Interviewer: How does a binder grip a site where greasy and aromatic side chains lie among polar and charged ones, spread over strands and loops? That is the problem posed by this 5-hydroxyisourate hydrolase from Alphaproteobacteria.

The target sequence is: MLKKLLASAAIASILTVAPAHAAEISTHVLNISQGKGGADVPVTLSKQASDGFWQTVTSTKTQSNGRAEDFGNPENLTPGVYLLSFDVAQYYAGKSDTFFPVITVVFNVTEQDGHYHVPVLLSAYGYSTYRGN

The starting design, a 92-residue minibinder, is: GGGRLSRGARRRQNRRIYADGTPMFLEMIEDIPSDDPQEIERVARQLFDRTMAILAVEAKKLGPRKRRELERRMRLYEPAFEMALKKWRARN

The predicted pose of the binder on its target:
Amino acid sequence: MLKKLLASAAIASILTVAPAHAAEISTHVLNISQGKGGADVPVTLSKQASDGFWQTVTSTKTQSNGRAEDFGNPENLTPGVYLLSFDVAQYYAGKSDTFFPVITVVFNVTEQDGHYHVPVLLSAYGYSTYRGN
Amino acid sequence: GGGRLSRGARRRQNRRIYADGTPMFLEMIEDIPSDDPQEIERVARQLFDRTMAILAVEAKKLGPRKRRELERRMRLYEPAFEMALKKWRARN
């Protein structure tokens, strides 16, 4: 009797874990010189360790619309200081000069299940960023 | 020479710049994290002004043909941004 109840509870627990609860970090590169999303921009997400060094969480490239909405392992994103690094030199390679080899945005994540959107309005010689929706 | 467009090709290019710019600015406006419409409009105008300032710096770094293309885009961005604000106001 008791073993059957425990097995039923375990099965229900497995089913309830299927939906993701993760804190979400996303970015959107808008190429303001072209009026379009910045496609295939390499982006690295890092988290600051207790010793002050950056540990890579994951790397991706922006999609054709300039968005990067999922940085892999969202249930493992815990509160802390995060860094987005954008390889602007690679984005502009073979196209134009840029002042920026890399653009970086450091930001706080304070809520385990919060949403943190970081838009970047990009040109080869300037950019702006802000906390988005 | 080869850098000049006909009047018809220029009209088509201008329409494309306007059509591409309006949704870009609308996304920018929609991303502003506020519940106050007046604050959203103020911040949207600040972001637009910064966009134009950044593009003006880029234009100075370009050769003559690419500079003319960017400066045309910048001129069309003003009505594109105003249209994006109009579309945003109509929904809010």

Designer: It has to cover nonpolar surface while giving partners to the polar groups it takes out of water. All the structures and outcomes here are computed predictions, untested by experiment.

Interviewer: Is R7P predicted to strengthen or weaken binding?

Designer: Neither; predicted binding stays about the same. Binder Arg7, in helix 1, has no lasting contact with the target, and neither does proline. The starting sequence remains the working design, the one each replacement is made in and compared with.

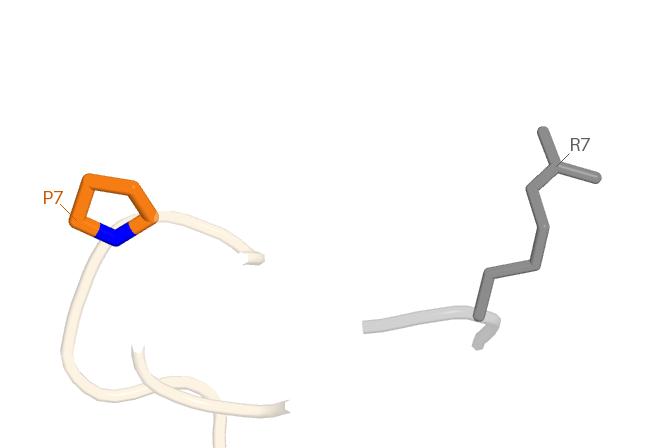
R7P, with the old binder laid onto the new pose, the old side chain gray and the new one orange; target residues, blue in close-ups, are too distant to appear. Throughout, dashed lines are the polar contacts of just the one model drawn; the description keeps to bonds found in a majority of the models.

Interviewer: Is E58I bad news for binding?

Designer: Yes, the prediction is very bad news. Binder Glu58, in helix 3, hydrogen-bonds to target Ser33 and rests against target Tyr125. With isoleucine, the binder cannot be placed reliably. Losing the hydrogen bond is a plausible cause, though there is no trustworthy structure to check. Glu58 stays.

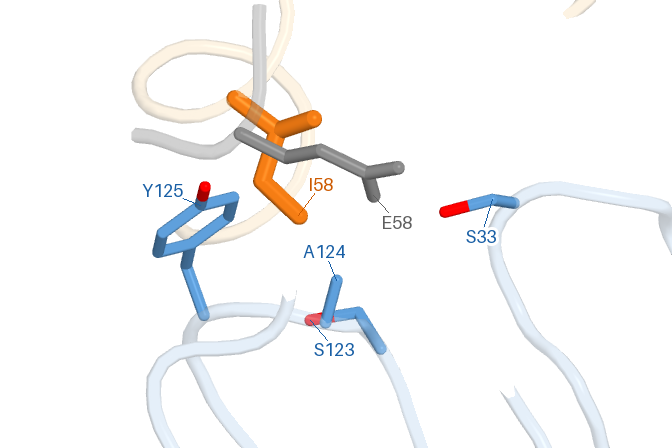
E58I beside target Ser33, Ser123, Ala124 and Tyr125.

Interviewer: Does E58Y favour binding or disfavour it?

Designer: It is predicted to disfavour it, so it is dropped. Tyrosine lies against target Ser33, Ala124 and Tyr125, but the hydrogen bond to Ser33 is gone. The added packing apparently cannot make up for the carboxylate.

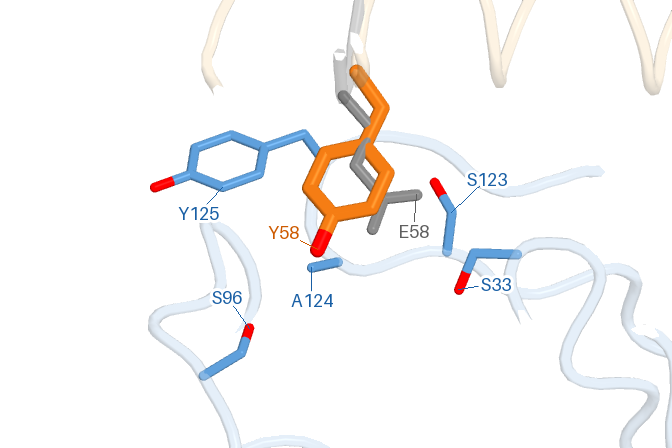
E58Y among target Ser33, Ser96, Ser123, Ala124 and Tyr125.

Interviewer: I only have budget for designs that improve binding. Does E58F qualify?

Designer: It doesn't; predicted binding falls sharply. Phenylalanine meets the same target residues as tyrosine and also lacks the bond to Ser33, while a new hydrogen bond from binder Arg50 to target Ser128 fails to rescue it. The contacts don't explain why tyrosine suffers less, but these replacements together suggest that the position needs glutamate's polar tip. Glu58 is retained.

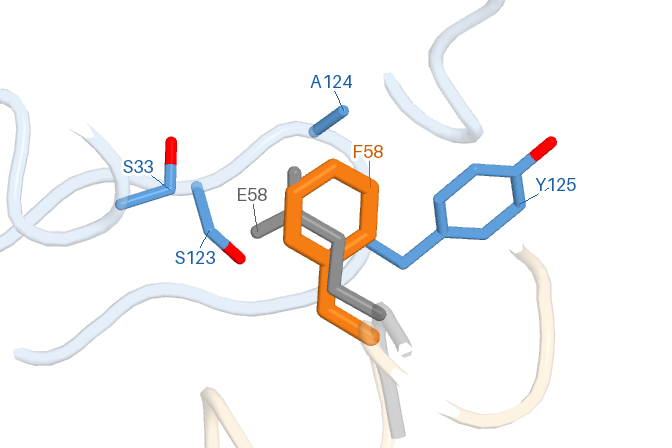
E58F with target Ser33, Ser123, Ala124 and Tyr125.

Interviewer: Is T51D expected to strengthen or weaken binding?

Designer: It is expected to weaken it greatly. Binder Thr51, in helix 3, sits against target Ile32, and the aspartate design finds no dependable binding arrangement. Pressing a charge against a hydrocarbon side chain probably costs too much in lost hydration. The working design is unchanged.

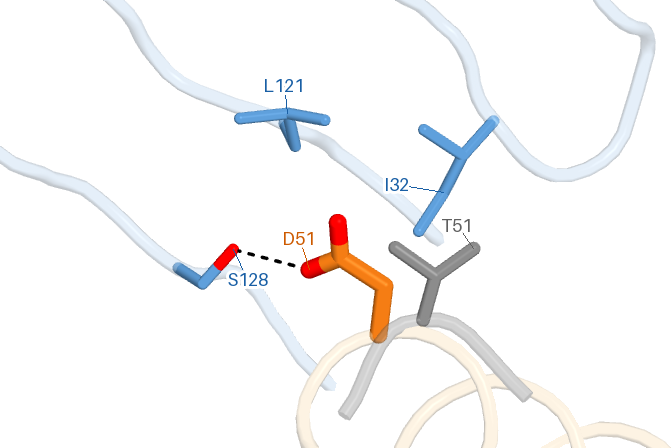
T51D near target Ile32, Leu121 and Ser128.

Interviewer: Would I54V be bad news?

Designer: No, neither good nor bad in the prediction. Binder Ile54, in helix 3, covers target Ile32, Gly126 and Tyr127. Valine, a carbon smaller, gives up Tyr127 but keeps the others, and binder Arg50 gains a hydrogen bond to target Ser128. A small trim seems tolerable, but Ile54 stays.

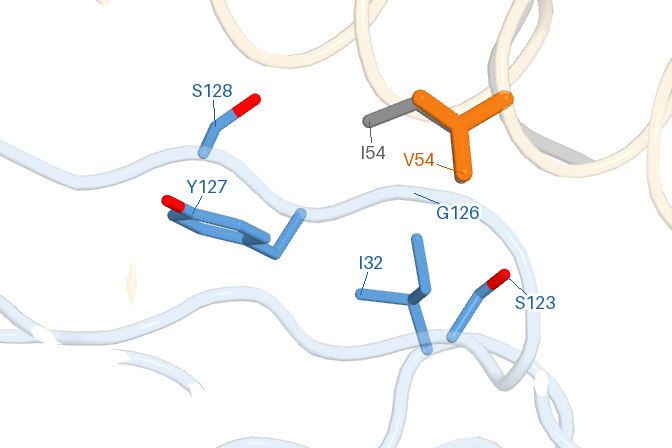
I54V with target Ile32, Gly126, Tyr127 and their neighbours.

Interviewer: Does L70N favour binding or disfavour it?

Designer: It disfavours it, as modelled. Binder Leu70, in helix 4, only grazes target Ser33, and asparagine holds no steady contact, although binder Pro33 newly meets target Arg131. Such small changes hardly explain the loss. Leucine may support the binder's own helix, which asparagine generally does poorly. Leu70 is kept.

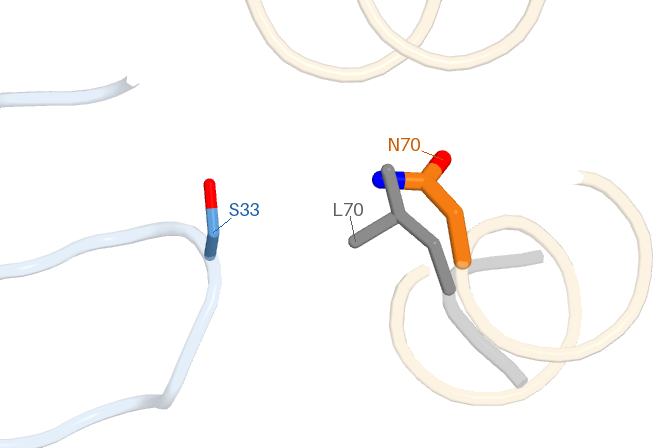
L70N near target Ser33.

Interviewer: If I can only pay for improvements, does R16W qualify?

Designer: It doesn't; predicted binding is flat. Neither arginine nor tryptophan at this helix 1 position engages the target consistently. Binder Pro33 again picks up target Arg131, without evident benefit, and the replacement is left out.

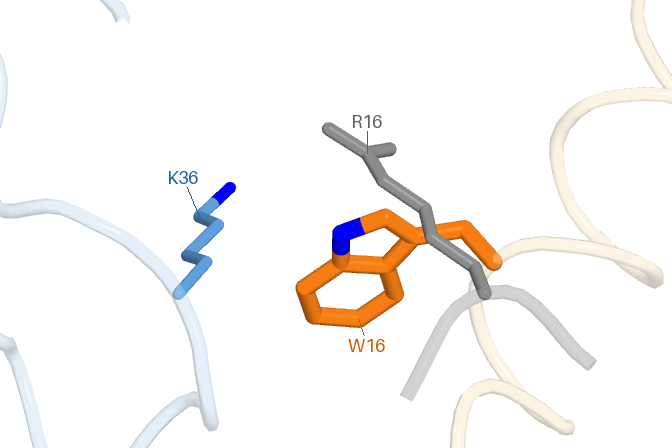
R16W near target Lys36, with the old binder laid onto the new pose.

Interviewer: Is T51I predicted to strengthen or weaken binding?

Designer: It is predicted to strengthen it. Where threonine meets only target Ile32, isoleucine also reaches target Leu121. Exchanging a hydroxyl for more hydrocarbon likely suits this greasy patch, which fits the poor result with aspartate too. The bond from binder Arg50 to target Ser128 appears again, but it also turns up in designs that do not improve. T51I joins the working design.

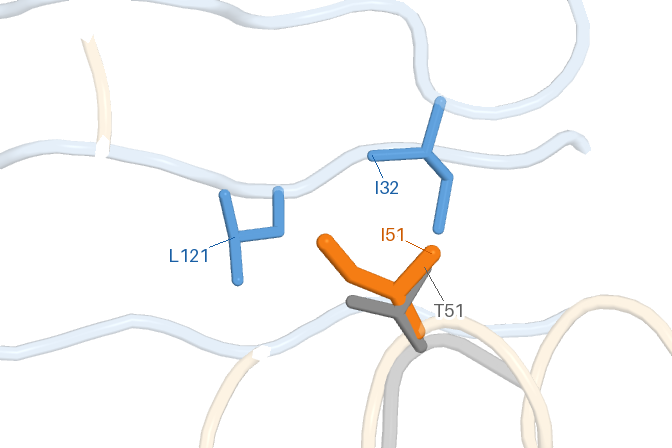
T51I beside target Ile32 and Leu121.

Interviewer: Is L55Q bad news for the binder?

Designer: Yes, predicted binding is far weaker. Binder Leu55, in helix 3, nestles against target Ile32 and Ser33. Glutamine still touches that isoleucine and even hydrogen-bonds to the serine. I infer that the new bond does not repay the cost of putting an amide beside nonpolar surface. Leu55 stays.

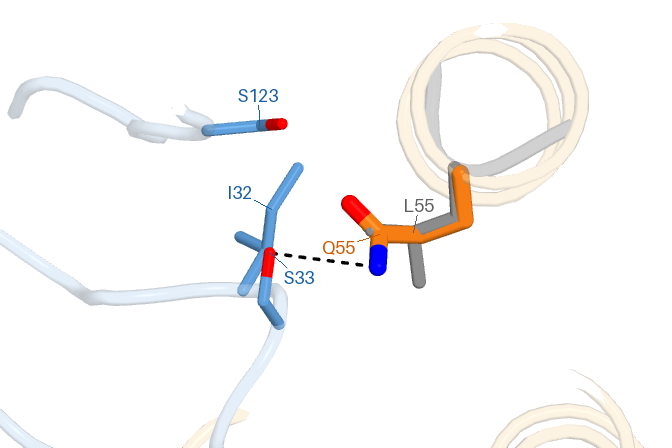
L55Q with target Ile32, Ser33 and Ser123.

Interviewer: Does P33D favour binding or disfavour it?

Designer: It favours it, by prediction. Binder Pro33, in the loop after helix 2, leans on target Gly132. Aspartate lies along target Arg131, Gly132 and Asn133, forming both a salt bridge and a backbone-to-backbone hydrogen bond with Arg131. Nearby, binder Met28, Asp31 and Ile32 gain packing against target Tyr130.

Aspartate brings a complementary charge, and removing proline frees the backbone and restores its amide hydrogen. Either could help the loop settle against the end of the target chain, and this design cannot separate them. P33D is carried forward with T51I.

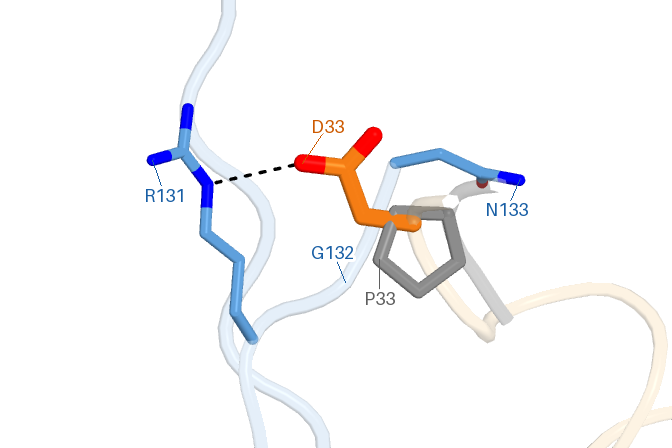
P33D alongside target Arg131, Gly132 and Asn133.

Interviewer: My budget covers only better binding. Does L55A qualify?

Designer: It doesn't; computed binding goes down. Alanine loses leucine's contacts with target Ile32 and Ser33, though binder Leu70 now settles against that serine. Taken with glutamine, this suggests that the position needs both reach and nonpolar character, so leucine remains.

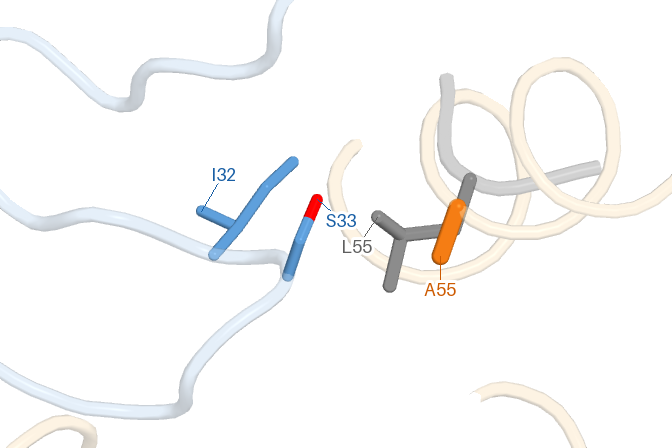
L55A near target Ile32 and Ser33.

Interviewer: Should we expect G1N to strengthen or weaken binding?

Designer: Neither; expected binding is about the same. At the binder's amino terminus, neither glycine nor asparagine keeps hold of the target. The replacement is not adopted.

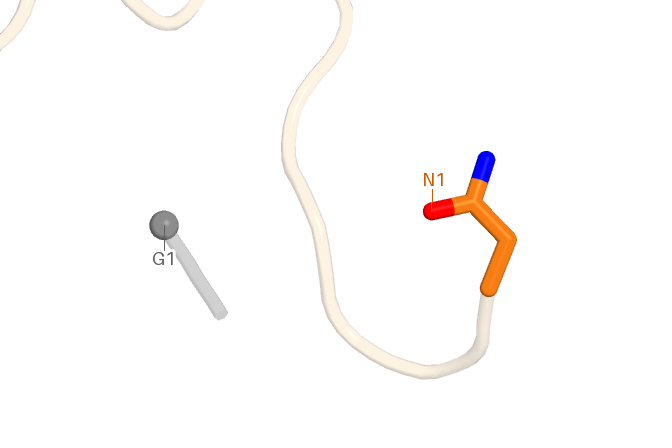
G1N, with the old binder laid onto the new pose and no target residue close enough to draw.

Interviewer: Does E27A spell bad news?

Designer: No, the predicted effect is neither good nor bad. In the working design, Glu27 of helix 2 packs against target His28 and hydrogen-bonds to it, whereas alanine merely brushes target His28 and Arg67. That bond seems to add little, perhaps because water can substitute for it. With nothing gained, Glu27 stays.

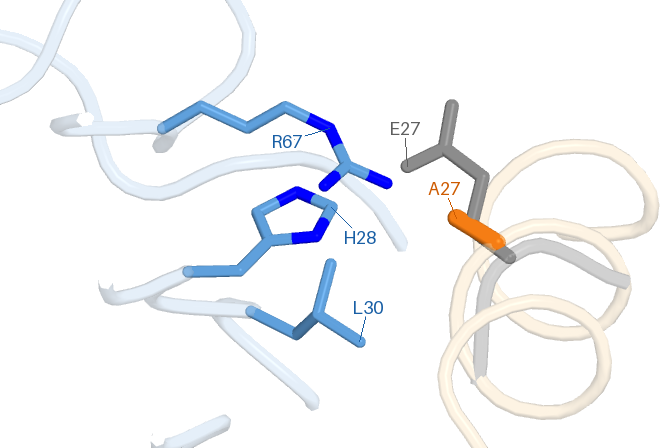
E27A with target His28, Leu30 and Arg67.

Interviewer: Does Y18Q favour binding or disfavour it?

Designer: Neither, it seems from the prediction. Binder Tyr18 is in helix 1 and makes no persistent target contact, nor does glutamine. The working design keeps its tyrosine.

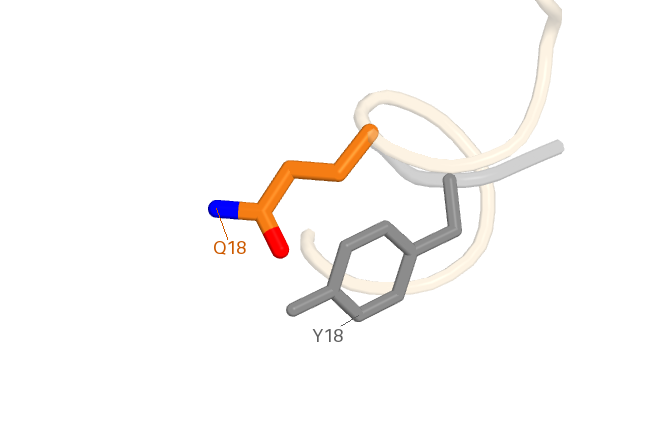
Y18Q, with the old binder laid onto the new pose and no target residue within drawing range.

Interviewer: Does R50I earn a place in a budget reserved for improvements?

Designer: It doesn't; modelled binding is flat. Binder Arg50, in helix 3, hydrogen-bonds to target Ser128, which isoleucine scarcely reaches. This is further reason to think that the bond is incidental to the gain from T51I. Arg50 remains.

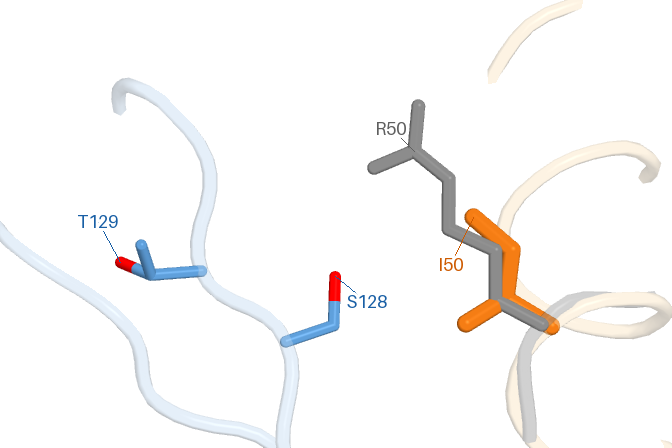
R50I beside target Ser128 and Thr129.

Interviewer: Is K66R predicted to strengthen or weaken binding?

Designer: Neither; predicted binding hardly moves. Binder Lys66, in helix 4, just skims target Lys95. Arginine preserves both the positive charge and that marginal contact, and it is not taken up.

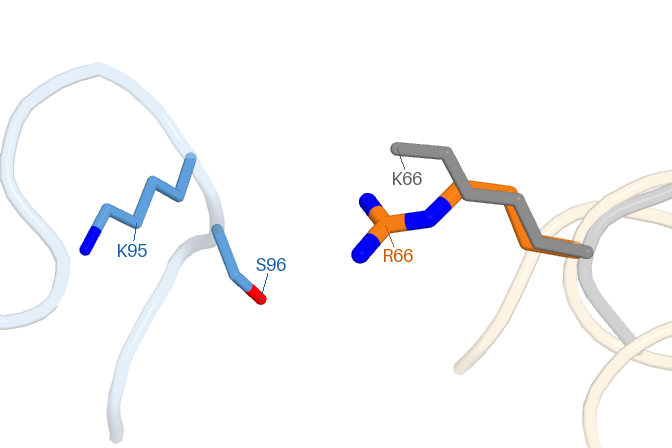
K66R near target Lys95 and Ser96.

Interviewer: Is R73K bad news for binding?

Designer: No, it is computed to be neither good nor bad. Binder Arg73, in helix 4, hydrogen-bonds to the backbone of target Ser33 and Gln34 and lies against Gln34. Lysine simply rests on Ser33, and binder Ile32 loses its packing with target Tyr130. The contacts don't explain why these losses cost so little. Arg73 is kept.

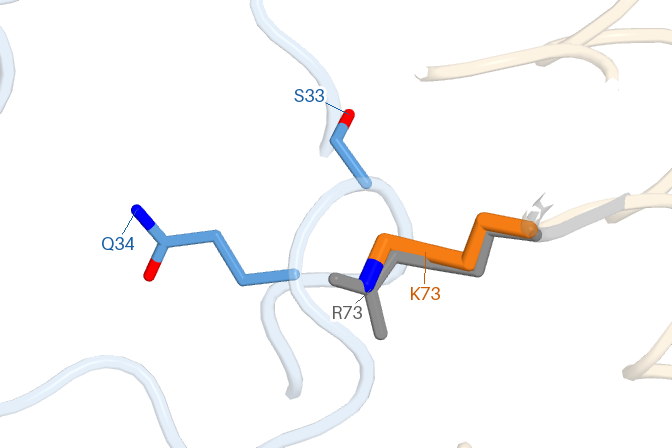
R73K with target Ser33 and Gln34.

Interviewer: Does I54F favour binding or disfavour it?

Designer: It strongly disfavours it, according to the prediction. Phenylalanine keeps isoleucine's contacts with target Ile32, Gly126 and Tyr127 and adds Ser128, but binder Glu58 loses a hydrogen bond it makes to target Ser123 in the working design. Since the smaller valine is tolerated, the ring is probably too bulky and disturbs the neighbouring fit. Ile54 stays.

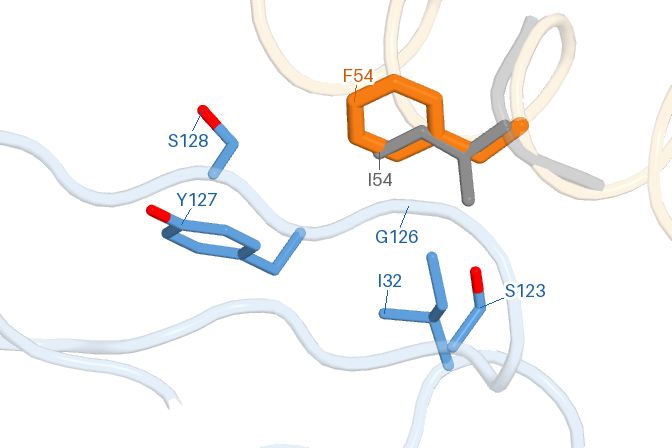
I54F among target Ile32, Ser123, Gly126, Tyr127 and Ser128.

Interviewer: Which design comes out best overall?

Designer: T51I+P33D, which has a confidently modelled interface and is predicted to bind far better than the start.

Its sequence is: GGGRLSRGARRRQNRRIYADGTPMFLEMIEDIDSDDPQEIERVARQLFDRIMAILAVEAKKLGPRKRRELERRMRLYEPAFEMALKKWRARN

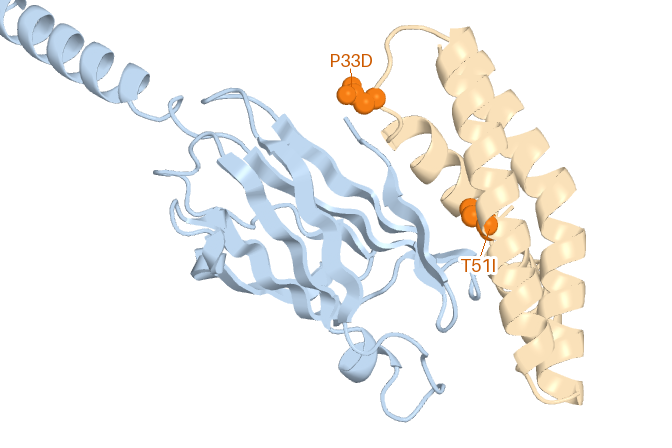
The whole final complex, with the target pale blue, the binder pale orange and the side chains from T51I+P33D as orange spheres.

Interviewer: So what does this target want from a binder?

Designer: The predictions favour a closely fitted aliphatic face on binder helix 3. That means isoleucine at 51 to span target Ile32 and Leu121, isoleucine or valine at 54, and leucine at 55 against target Ile32 and Ser33. Beside that face, they favour binder Glu58, hydrogen-bonded to target Ser33 and Ser123. In the binder's loop they favour Asp33, pairing with target Arg131 through both charge and backbone, and in helix 4 they prefer Leu70 to asparagine despite its faint contact.

Binder Met24, Met28, Asp31, Leu47 and Tyr77 also line the modelled interface, but no replacement probes their importance. The side-chain hydrogen bonds of binder Glu27, Arg50 and Arg73 each appear dispensable, and the replacements in helix 1 and at the amino terminus make little difference.

The predictions argue against a negative charge at binder position 51, a bulky ring at 54, a polar or very short side chain at 55, and a greasy or aromatic one at 58. They favour an added contact when the side chain's size and polarity suit the surface it meets.